The target is a histidine kinase from Oxalobacteraceae, possibly a single domain of it.

Target sequence: MRKMKSLFAMLGLMAVFSCATAADRGSADDAVALVKKGISLMQKSGKDNLIQEVNGKNPQVLDRDLYLSVWDLKANVLAHGANARMVGKDIIDLKDADGKAFMKEIVTKAASSNSGWVDYKWVDPISKEIQPKSAYFEKVNDTIVSSGYYKAK

Starting binder, a nanobody numbered sequentially along its chain: QVQLQESGGGLVQAGGSLRLSCAASGRTIRAYDVGWFRQAPGKEREFVAAIMAMASFTNYADSVKGRFTISRDNAKNTVYLQMNSLKPEDTAVYYCAAESWDGPEGEYDYWGQGTQVTVSS

Structure prediction before any mutation:
Amino acid sequence: MRKMKSLFAMLGLMAVFSCATAADRGSADDAVALVKKGISLMQKSGKDNLIQEVNGKNPQVLDRDLYLSVWDLKANVLAHGANARMVGKDIIDLKDADGKAFMKEIVTKAASSNSGWVDYKWVDPISKEIQPKSAYFEKVNDTIVSSGYYKAK
Amino acid sequence: QVQLQESGGGLVQAGGSLRLSCAASGRTIRAYDVGWFRQAPGKEREFVAAIMAMASFTNYADSVKGRFTISRDNAKNTVYLQMNSLKPEDTAVYYCAAESWDGPEGEYDYWGQGTQVTVSS
């Protein structure tokens, strides 16, 4: 900072300022990549290790506004990267802001296709409002790993 | 951001009932975990009850289980605390507080100004 008169302070400030706002959101591809990273960790080090990493908010299982959720096949929450109060809850009957039973849809699709996408409305970590979310999920054995991206501005 | 205002406090006889309201503005209350806390004179603030964002899961302090009920009315953007079978030891200032569902764990960031509940014997 102190020797920045020639070129560095203006470009550095402008780039950091611009990138921080725009770079806070993960894409659909980023959500898939985070899920596959979580599955890779689970396959290398076990389900309990993935649960511990997610619940502990380890940076290797976070990506900007993206986080992992880990469920069993009955929609019990095993891990949640954003809200620890979700852990241990049975959310099979949970409905989003429009009354969508999105967990029933996820569990049903996971049973038939192992992976897929589900759209529902949820709390957006950037705006702190309820926004449309598209979540990728993938089943491995008795476990579902999911991450979603927010489609709102 | 979210602003909280409690109401419904007052003086009541032991065994009576009160319903506290926590009206939210600026944001939808459904997106927040909302808790009630209370502080009696000379004591530390203590947890009373909470309701989870986006869900109907609730949690209560042992001292109020079976007597108090927390609920949320999304259309009115308001969280309630129904207090039945009130005891003199329930006398306190009651605060509602909110924490973003997806925010950092463990601390309520938004607080109301409090409402006094006094239970006479």

All structures and changes in binding described here are computed predictions, and none has been checked by measurement.

Trial 1 makes two mutations in the binder, A31K in CDR1 and D102L in CDR3. A31 rests against target V123, and D102 forms a salt bridge with target K128. The predicted effect is strongly negative, so the starting sequence remains the working design. No reliable pose emerges. Crowding at position 31 and loss of the charge pair are both plausible causes.

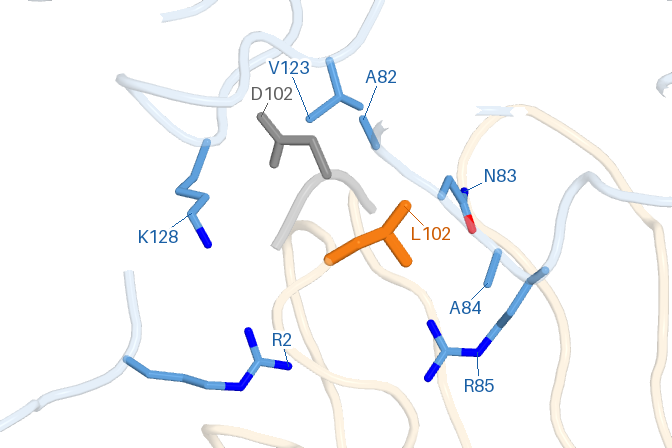
D102L near target N83, R85 and K128, with the old side chain in gray, the new one in orange and target residues in blue. Throughout, dashed lines are the polar contacts of just the one model drawn; the text counts only contacts that most of the models share.

Trial 2 tests R27Q in CDR1, where the arginine lies against target E129 and forms a salt bridge with it. The variant ranks far lower and is dropped. Its placement on the target is uncertain. Glutamine can hydrogen bond but carries no charge, which suggests that the charge pair matters.

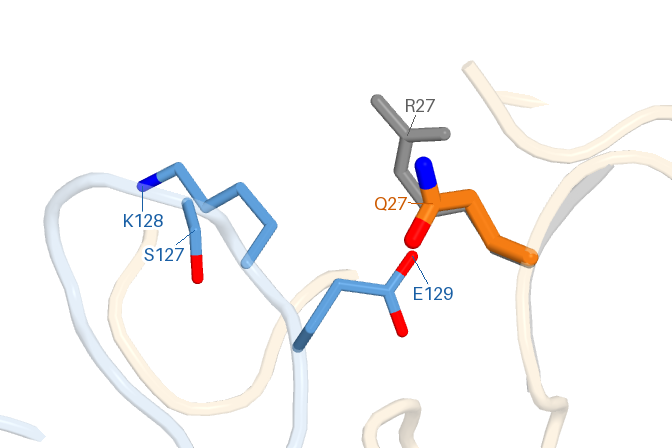
R27Q laid onto the earlier design's pose, beside target S127, K128 and E129.

Trial 3 combines A31R and D33Y in CDR1. A31 touches target V123, while D33 makes a salt bridge with target R85. The pair comes out far behind in the prediction, and no dependable complex is found. Both replacements add bulk and one removes a charge partner of R85, so either could be responsible.

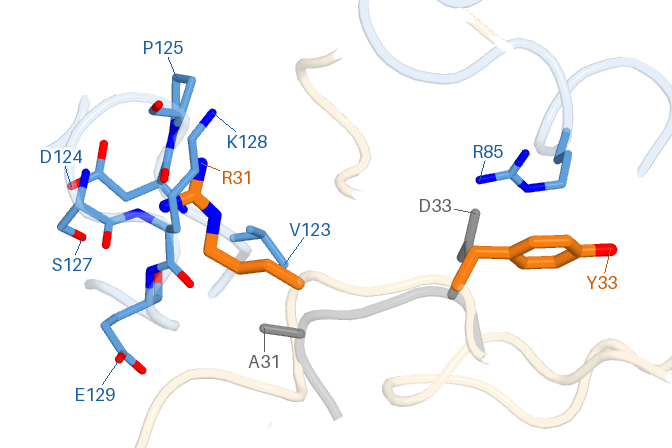
A31R and D33Y laid onto the earlier design's pose, near target R85, V123 and K128.

Trial 4 introduces E99D and S100H in CDR3. E99 pairs with the charge of target R85, and S100 only grazes target K128. The predicted effect is about neutral, and the working design stays unchanged. D99 keeps the salt bridge despite its shorter reach, and H100 lies against target V123 and K128. The added contact brings no evident net gain.

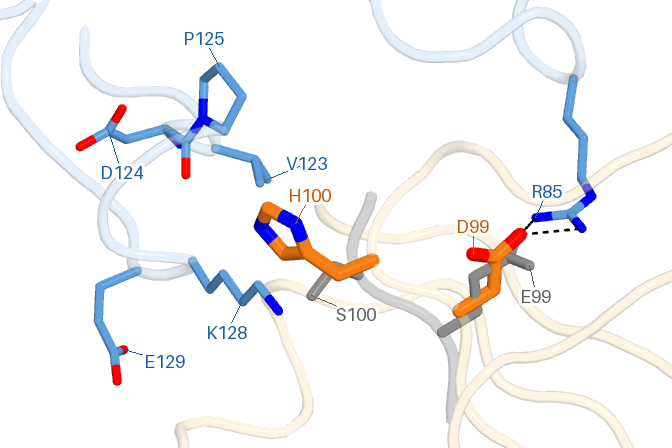
E99D and S100H with target R85, V123 and K128.

Trial 5 pairs A31F with M54G. A31 contacts target V123, and M54, in CDR2, covers target W122, V123 and I130. This variant ranks far lower and cannot be placed with confidence. Glycine probably leaves a hydrophobic patch uncovered, while phenylalanine may be too large for position 31.

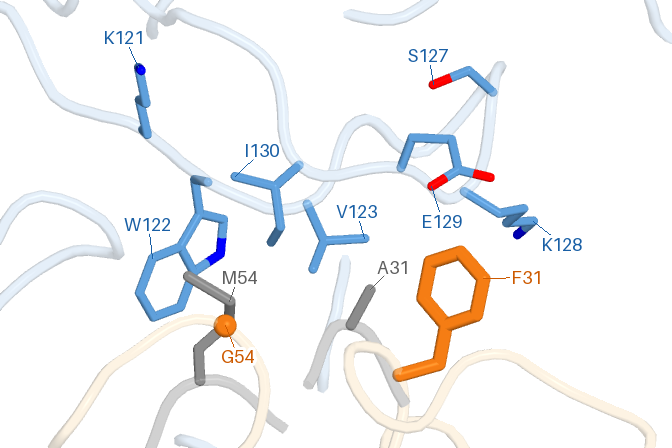
M54G and A31F near target W122, V123 and I130.

Trial 6 makes the single mutation F57I in CDR2, whose ring sits against K89 and I91 in a target loop. The predicted effect is strongly negative, and the pose becomes uncertain. Since isoleucine is also hydrophobic, the likely inference is that this site needs the reach or flat face of the ring.

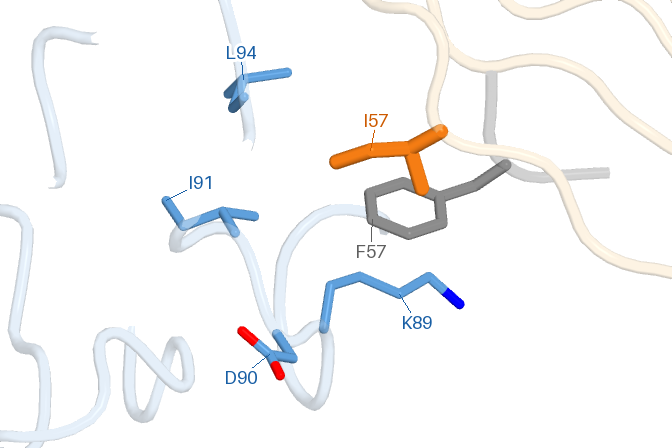
F57I beside target K89, D90, I91 and L94.

Trial 7 tests S100W, replacing the serine that just reaches target K128. The variant comes out ahead in the prediction and becomes the working design. W100 lies across the target strand residues V123 and K128, where its indole probably buries the valine and the lysine's hydrocarbon stem. That appears to outweigh some losses: binder A31 and D33 loosen their packing on V123 and R85, respectively, and binder D102 gives up its salt bridge to K128.

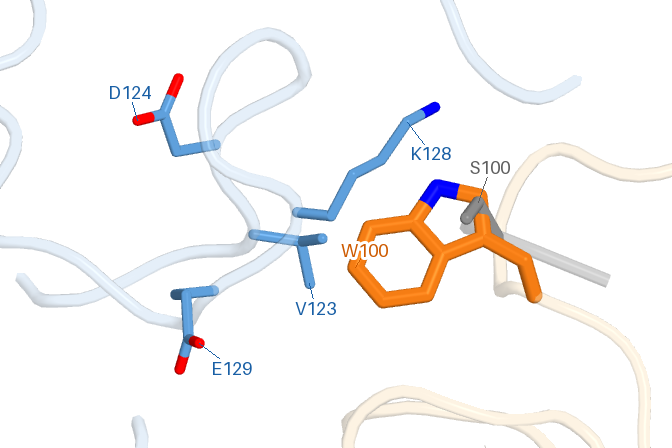
S100W with target V123, D124, K128 and E129.

Trial 8 introduces P104L in CDR3, at a proline that brushes target R85. It ranks lower than the working design and is not kept. L104 makes a backbone hydrogen bond to R85, so the contacts do not explain the result. Proline may help hold the loop in shape.

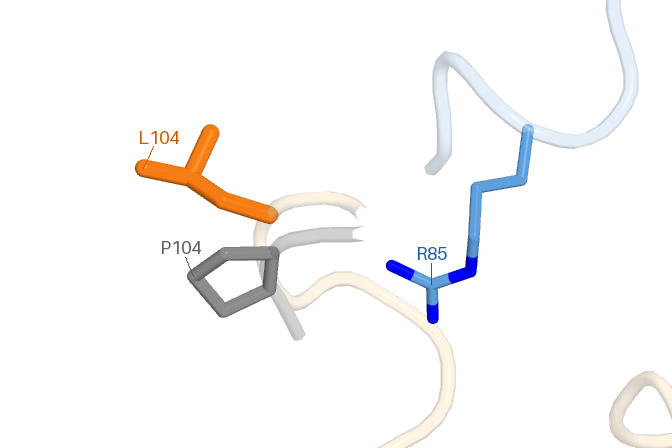
P104L beside target R85.

Trial 9 combines R30M in CDR1 with D102S. In the working design, R30 leans on target I130, and D102 has only marginal contact with target A82, N83 and R85. The predicted effect is positive, and both mutations are carried forward. M30 touches target A97 as well as I130, while S102 stays as peripheral as the aspartate was. Methionine plausibly suits this nonpolar spot, but removing an unpaired charge at 102 could also help.

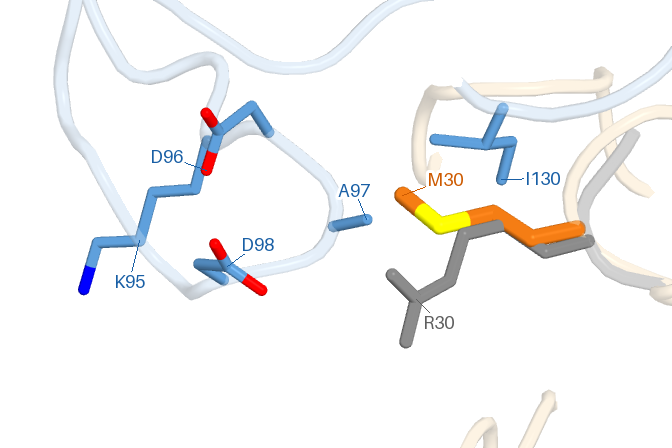
R30M near target K95, D96, A97 and I130.

Trial 10 makes M30Y and W101M. M30 contacts target A97 and I130. W101, in CDR3, nestles among target H80, A82, N83, W122 and V123, with backbone hydrogen bonds to N83 and R85. The variant falls far behind in the prediction. Y30 keeps the methionine's contacts and adds a hydrogen bond to the backbone of target K95, but M101 reaches only N83 and V123. Binder W100 and G103 also lose their backbone bonds to R85. Losing the indole is the likelier cause, though it is not tested alone.

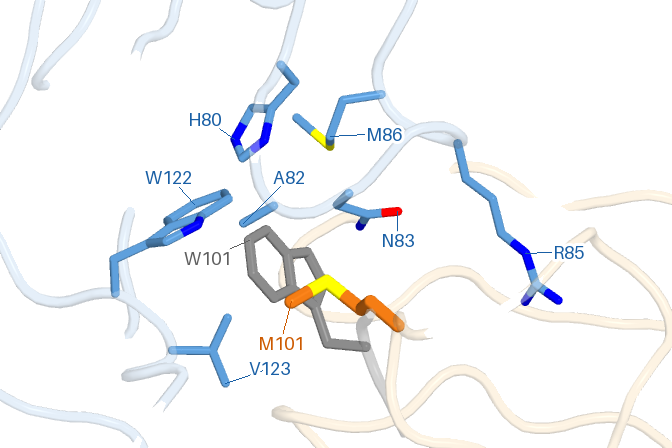
W101M among target H80, A82, N83, W122 and V123.

Trial 11 tests A31F by itself, at an alanine that now lightly touches target V123 and I130. It ranks far lower, with no trustworthy pose. Phenylalanine alone is therefore enough to disrupt the predicted complex, probably because there is little room here.

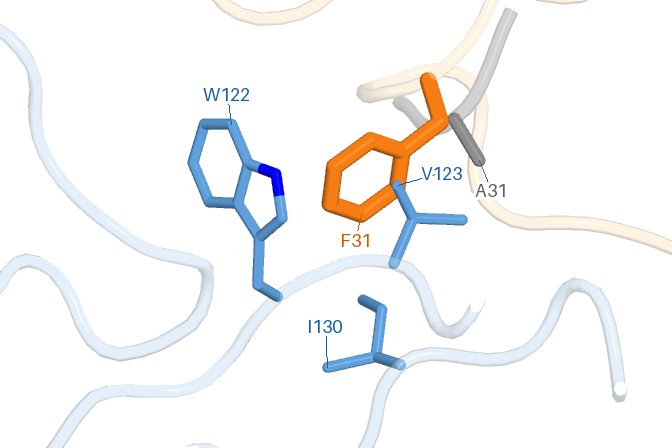
A31F near target W122, V123 and I130.

Trial 12 applies the reversion W100S. The tryptophan covers target V123 and K128, and its backbone hydrogen bonds to target R85. The predicted effect is negative, so W100 stays. Serine keeps the backbone bond but loses the packing, although binder A31 settles back against V123. Together with trial 7, this points to the large side chain as the source of the benefit.

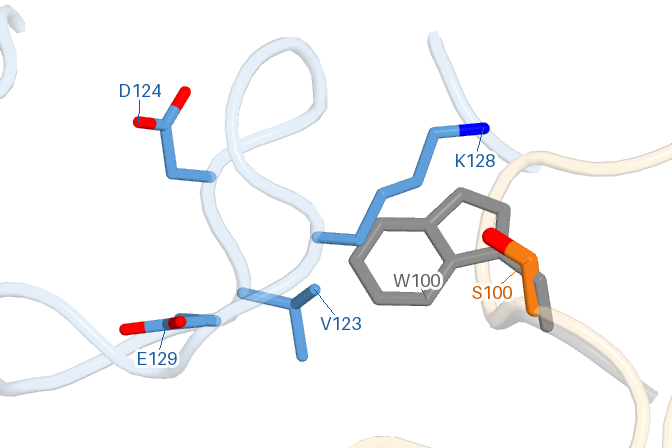
W100S with target V123, D124, K128 and E129.

Trial 13 introduces A55T and F57P in CDR2. A55 skims target L94, and F57 rests on target K89 and I91. The pair comes out behind in the prediction. T55 meets target M86, K89 and L94, whereas P57 hardly reaches K89. Among other shifts, binder E99 loses its salt bridge to target R85, and binder M52 loses contact with M86. Proline may both remove useful packing and reshape the loop, but its effect cannot be separated from the threonine's.

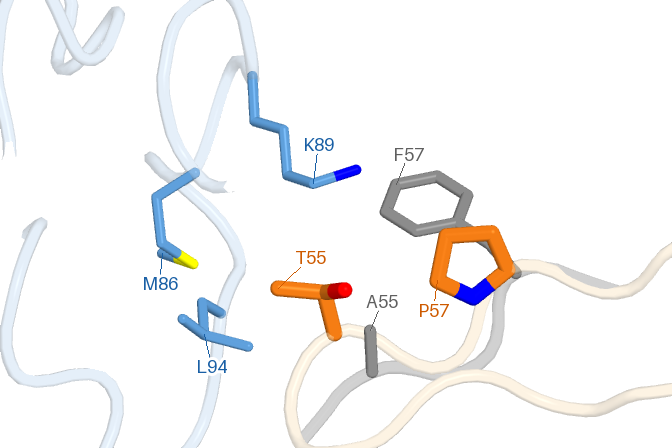
A55T and F57P near target M86, K89 and L94, with the old binder laid onto the new pose.

Trial 14 pairs A31V with F57Q. A31 sits just within reach of target V123 and I130, and F57 contacts target K89 and I91. The variant ranks far lower. V31 fits more closely against V123 and I130, while Q57 trades the ring's packing for a hydrogen bond to the backbone of target D90. Contacts also appear elsewhere, so more contacts need not mean a better design. The missing ring is a likely cause, and crowding by valine may contribute.

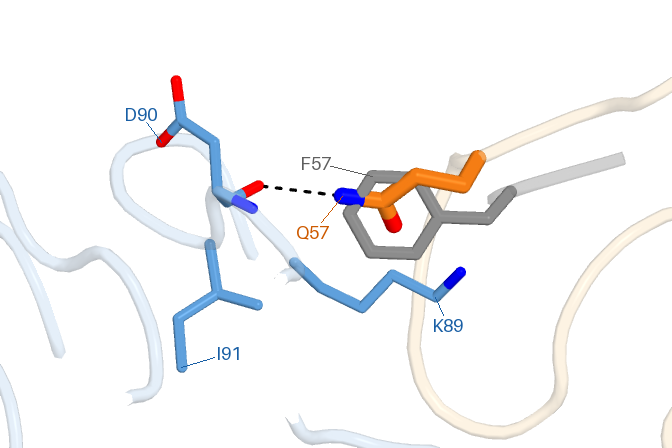
F57Q beside target K89, D90 and I91.

Trial 15 makes R27Y and W100Y. R27 holds the salt bridge to target E129, and W100 lies on target V123 and K128 with a backbone bond to target R85. The predicted effect is negative. Y100 preserves the tryptophan's contacts, but Y27 scarcely meets E129. As in trial 2, the lost charge pair is a reasonable explanation, although the smaller ring at 100 could also matter.

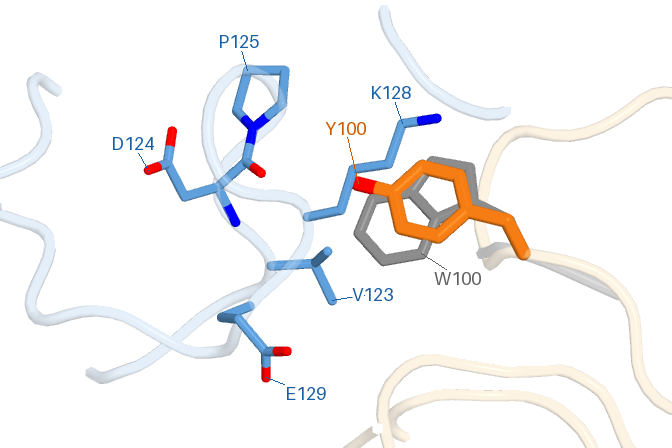
W100Y near target V123, K128 and E129.

Trial 16 combines A55P and F57L, changing the alanine at the edge of target L94 and the ring on target K89 and I91. This variant comes out far behind in the prediction and has no convincing pose. Leucine may be a poor substitute for the ring, as isoleucine seems to be, and proline may distort CDR2.

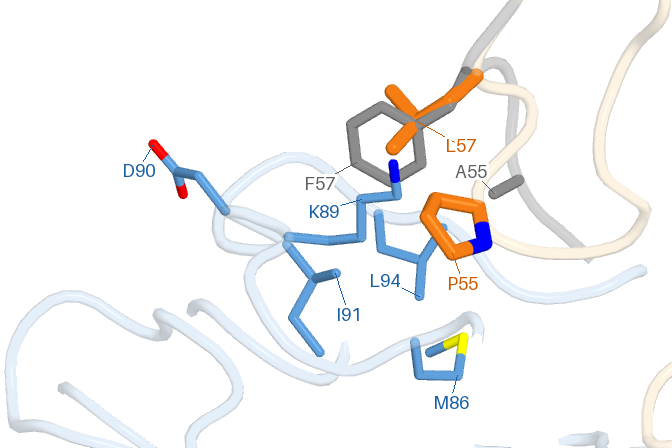
A55P and F57L laid onto the earlier design's pose, near target K89, I91 and L94.

Trial 17 tests D33N with A55T. D33 forms a salt bridge with target R85, and A55 makes slight contact with target L94. The variant ranks higher and becomes the working design. N33 lies against R85 without the charge pair, which binder E99 still supplies, and T55 packs against L94. Binder R27 gains a hydrogen bond to the backbone of target S127, M52 gains contact with target K89, and S102 with target N83. Binder W100 and W101 lose their backbone bonds to R85. Closer packing may explain the gain, but neither mutation can be credited alone.

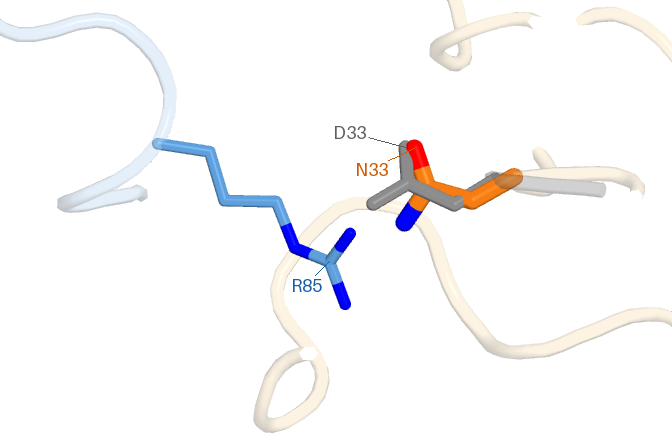
D33N beside target R85.

The best design overall is the one from trial 17, carrying R30M, D33N, A55T, S100W and D102S. It ranks far higher than the start, and its interface is predicted with confidence.

Final sequence: QVQLQESGGGLVQAGGSLRLSCAASGRTIMAYNVGWFRQAPGKEREFVAAIMAMTSFTNYADSVKGRFTISRDNAKNTVYLQMNSLKPEDTAVYYCAAEWWSGPEGEYDYWGQGTQVTVSS

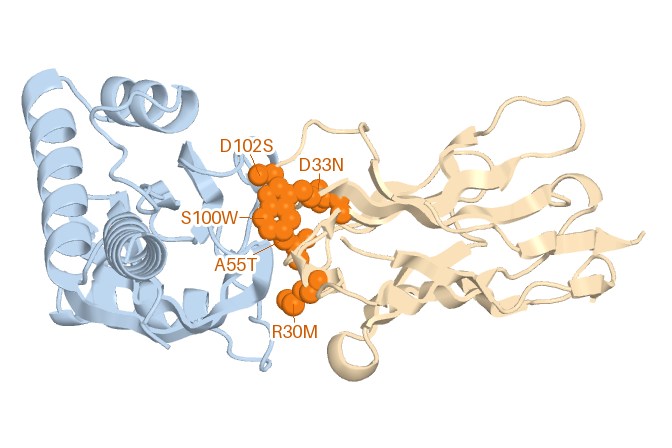
The whole final complex, with the target in pale blue, the binder in pale orange and side chains that differ from the start as orange spheres.

Against this target, the predictions favor large hydrophobic side chains around target W122, V123 and I130. Binder W101 spans from target H80 to V123, W100 covers V123 and K128, and M54 and M30 extend the cover to I130 and A97. Tryptophan at 100 is the best supported gain, since it is tested alone in both directions. The evidence for the other three comes from paired mutations. In CDR2, the predictions favor phenylalanine at 57 against target K89 and accommodate threonine at 55 beside target L94.

Charge is favored at particular places. A positive side chain at binder position 27 pairs with target E129, and an acidic one at 99 pairs with target R85, while the best design has neutral polar residues at 33 and 102. The changes to avoid are enlarging binder A31, removing the charge of R27, replacing the ring of F57 and exchanging P104 for leucine. Shrinking M54 or W101 also appears unfavorable.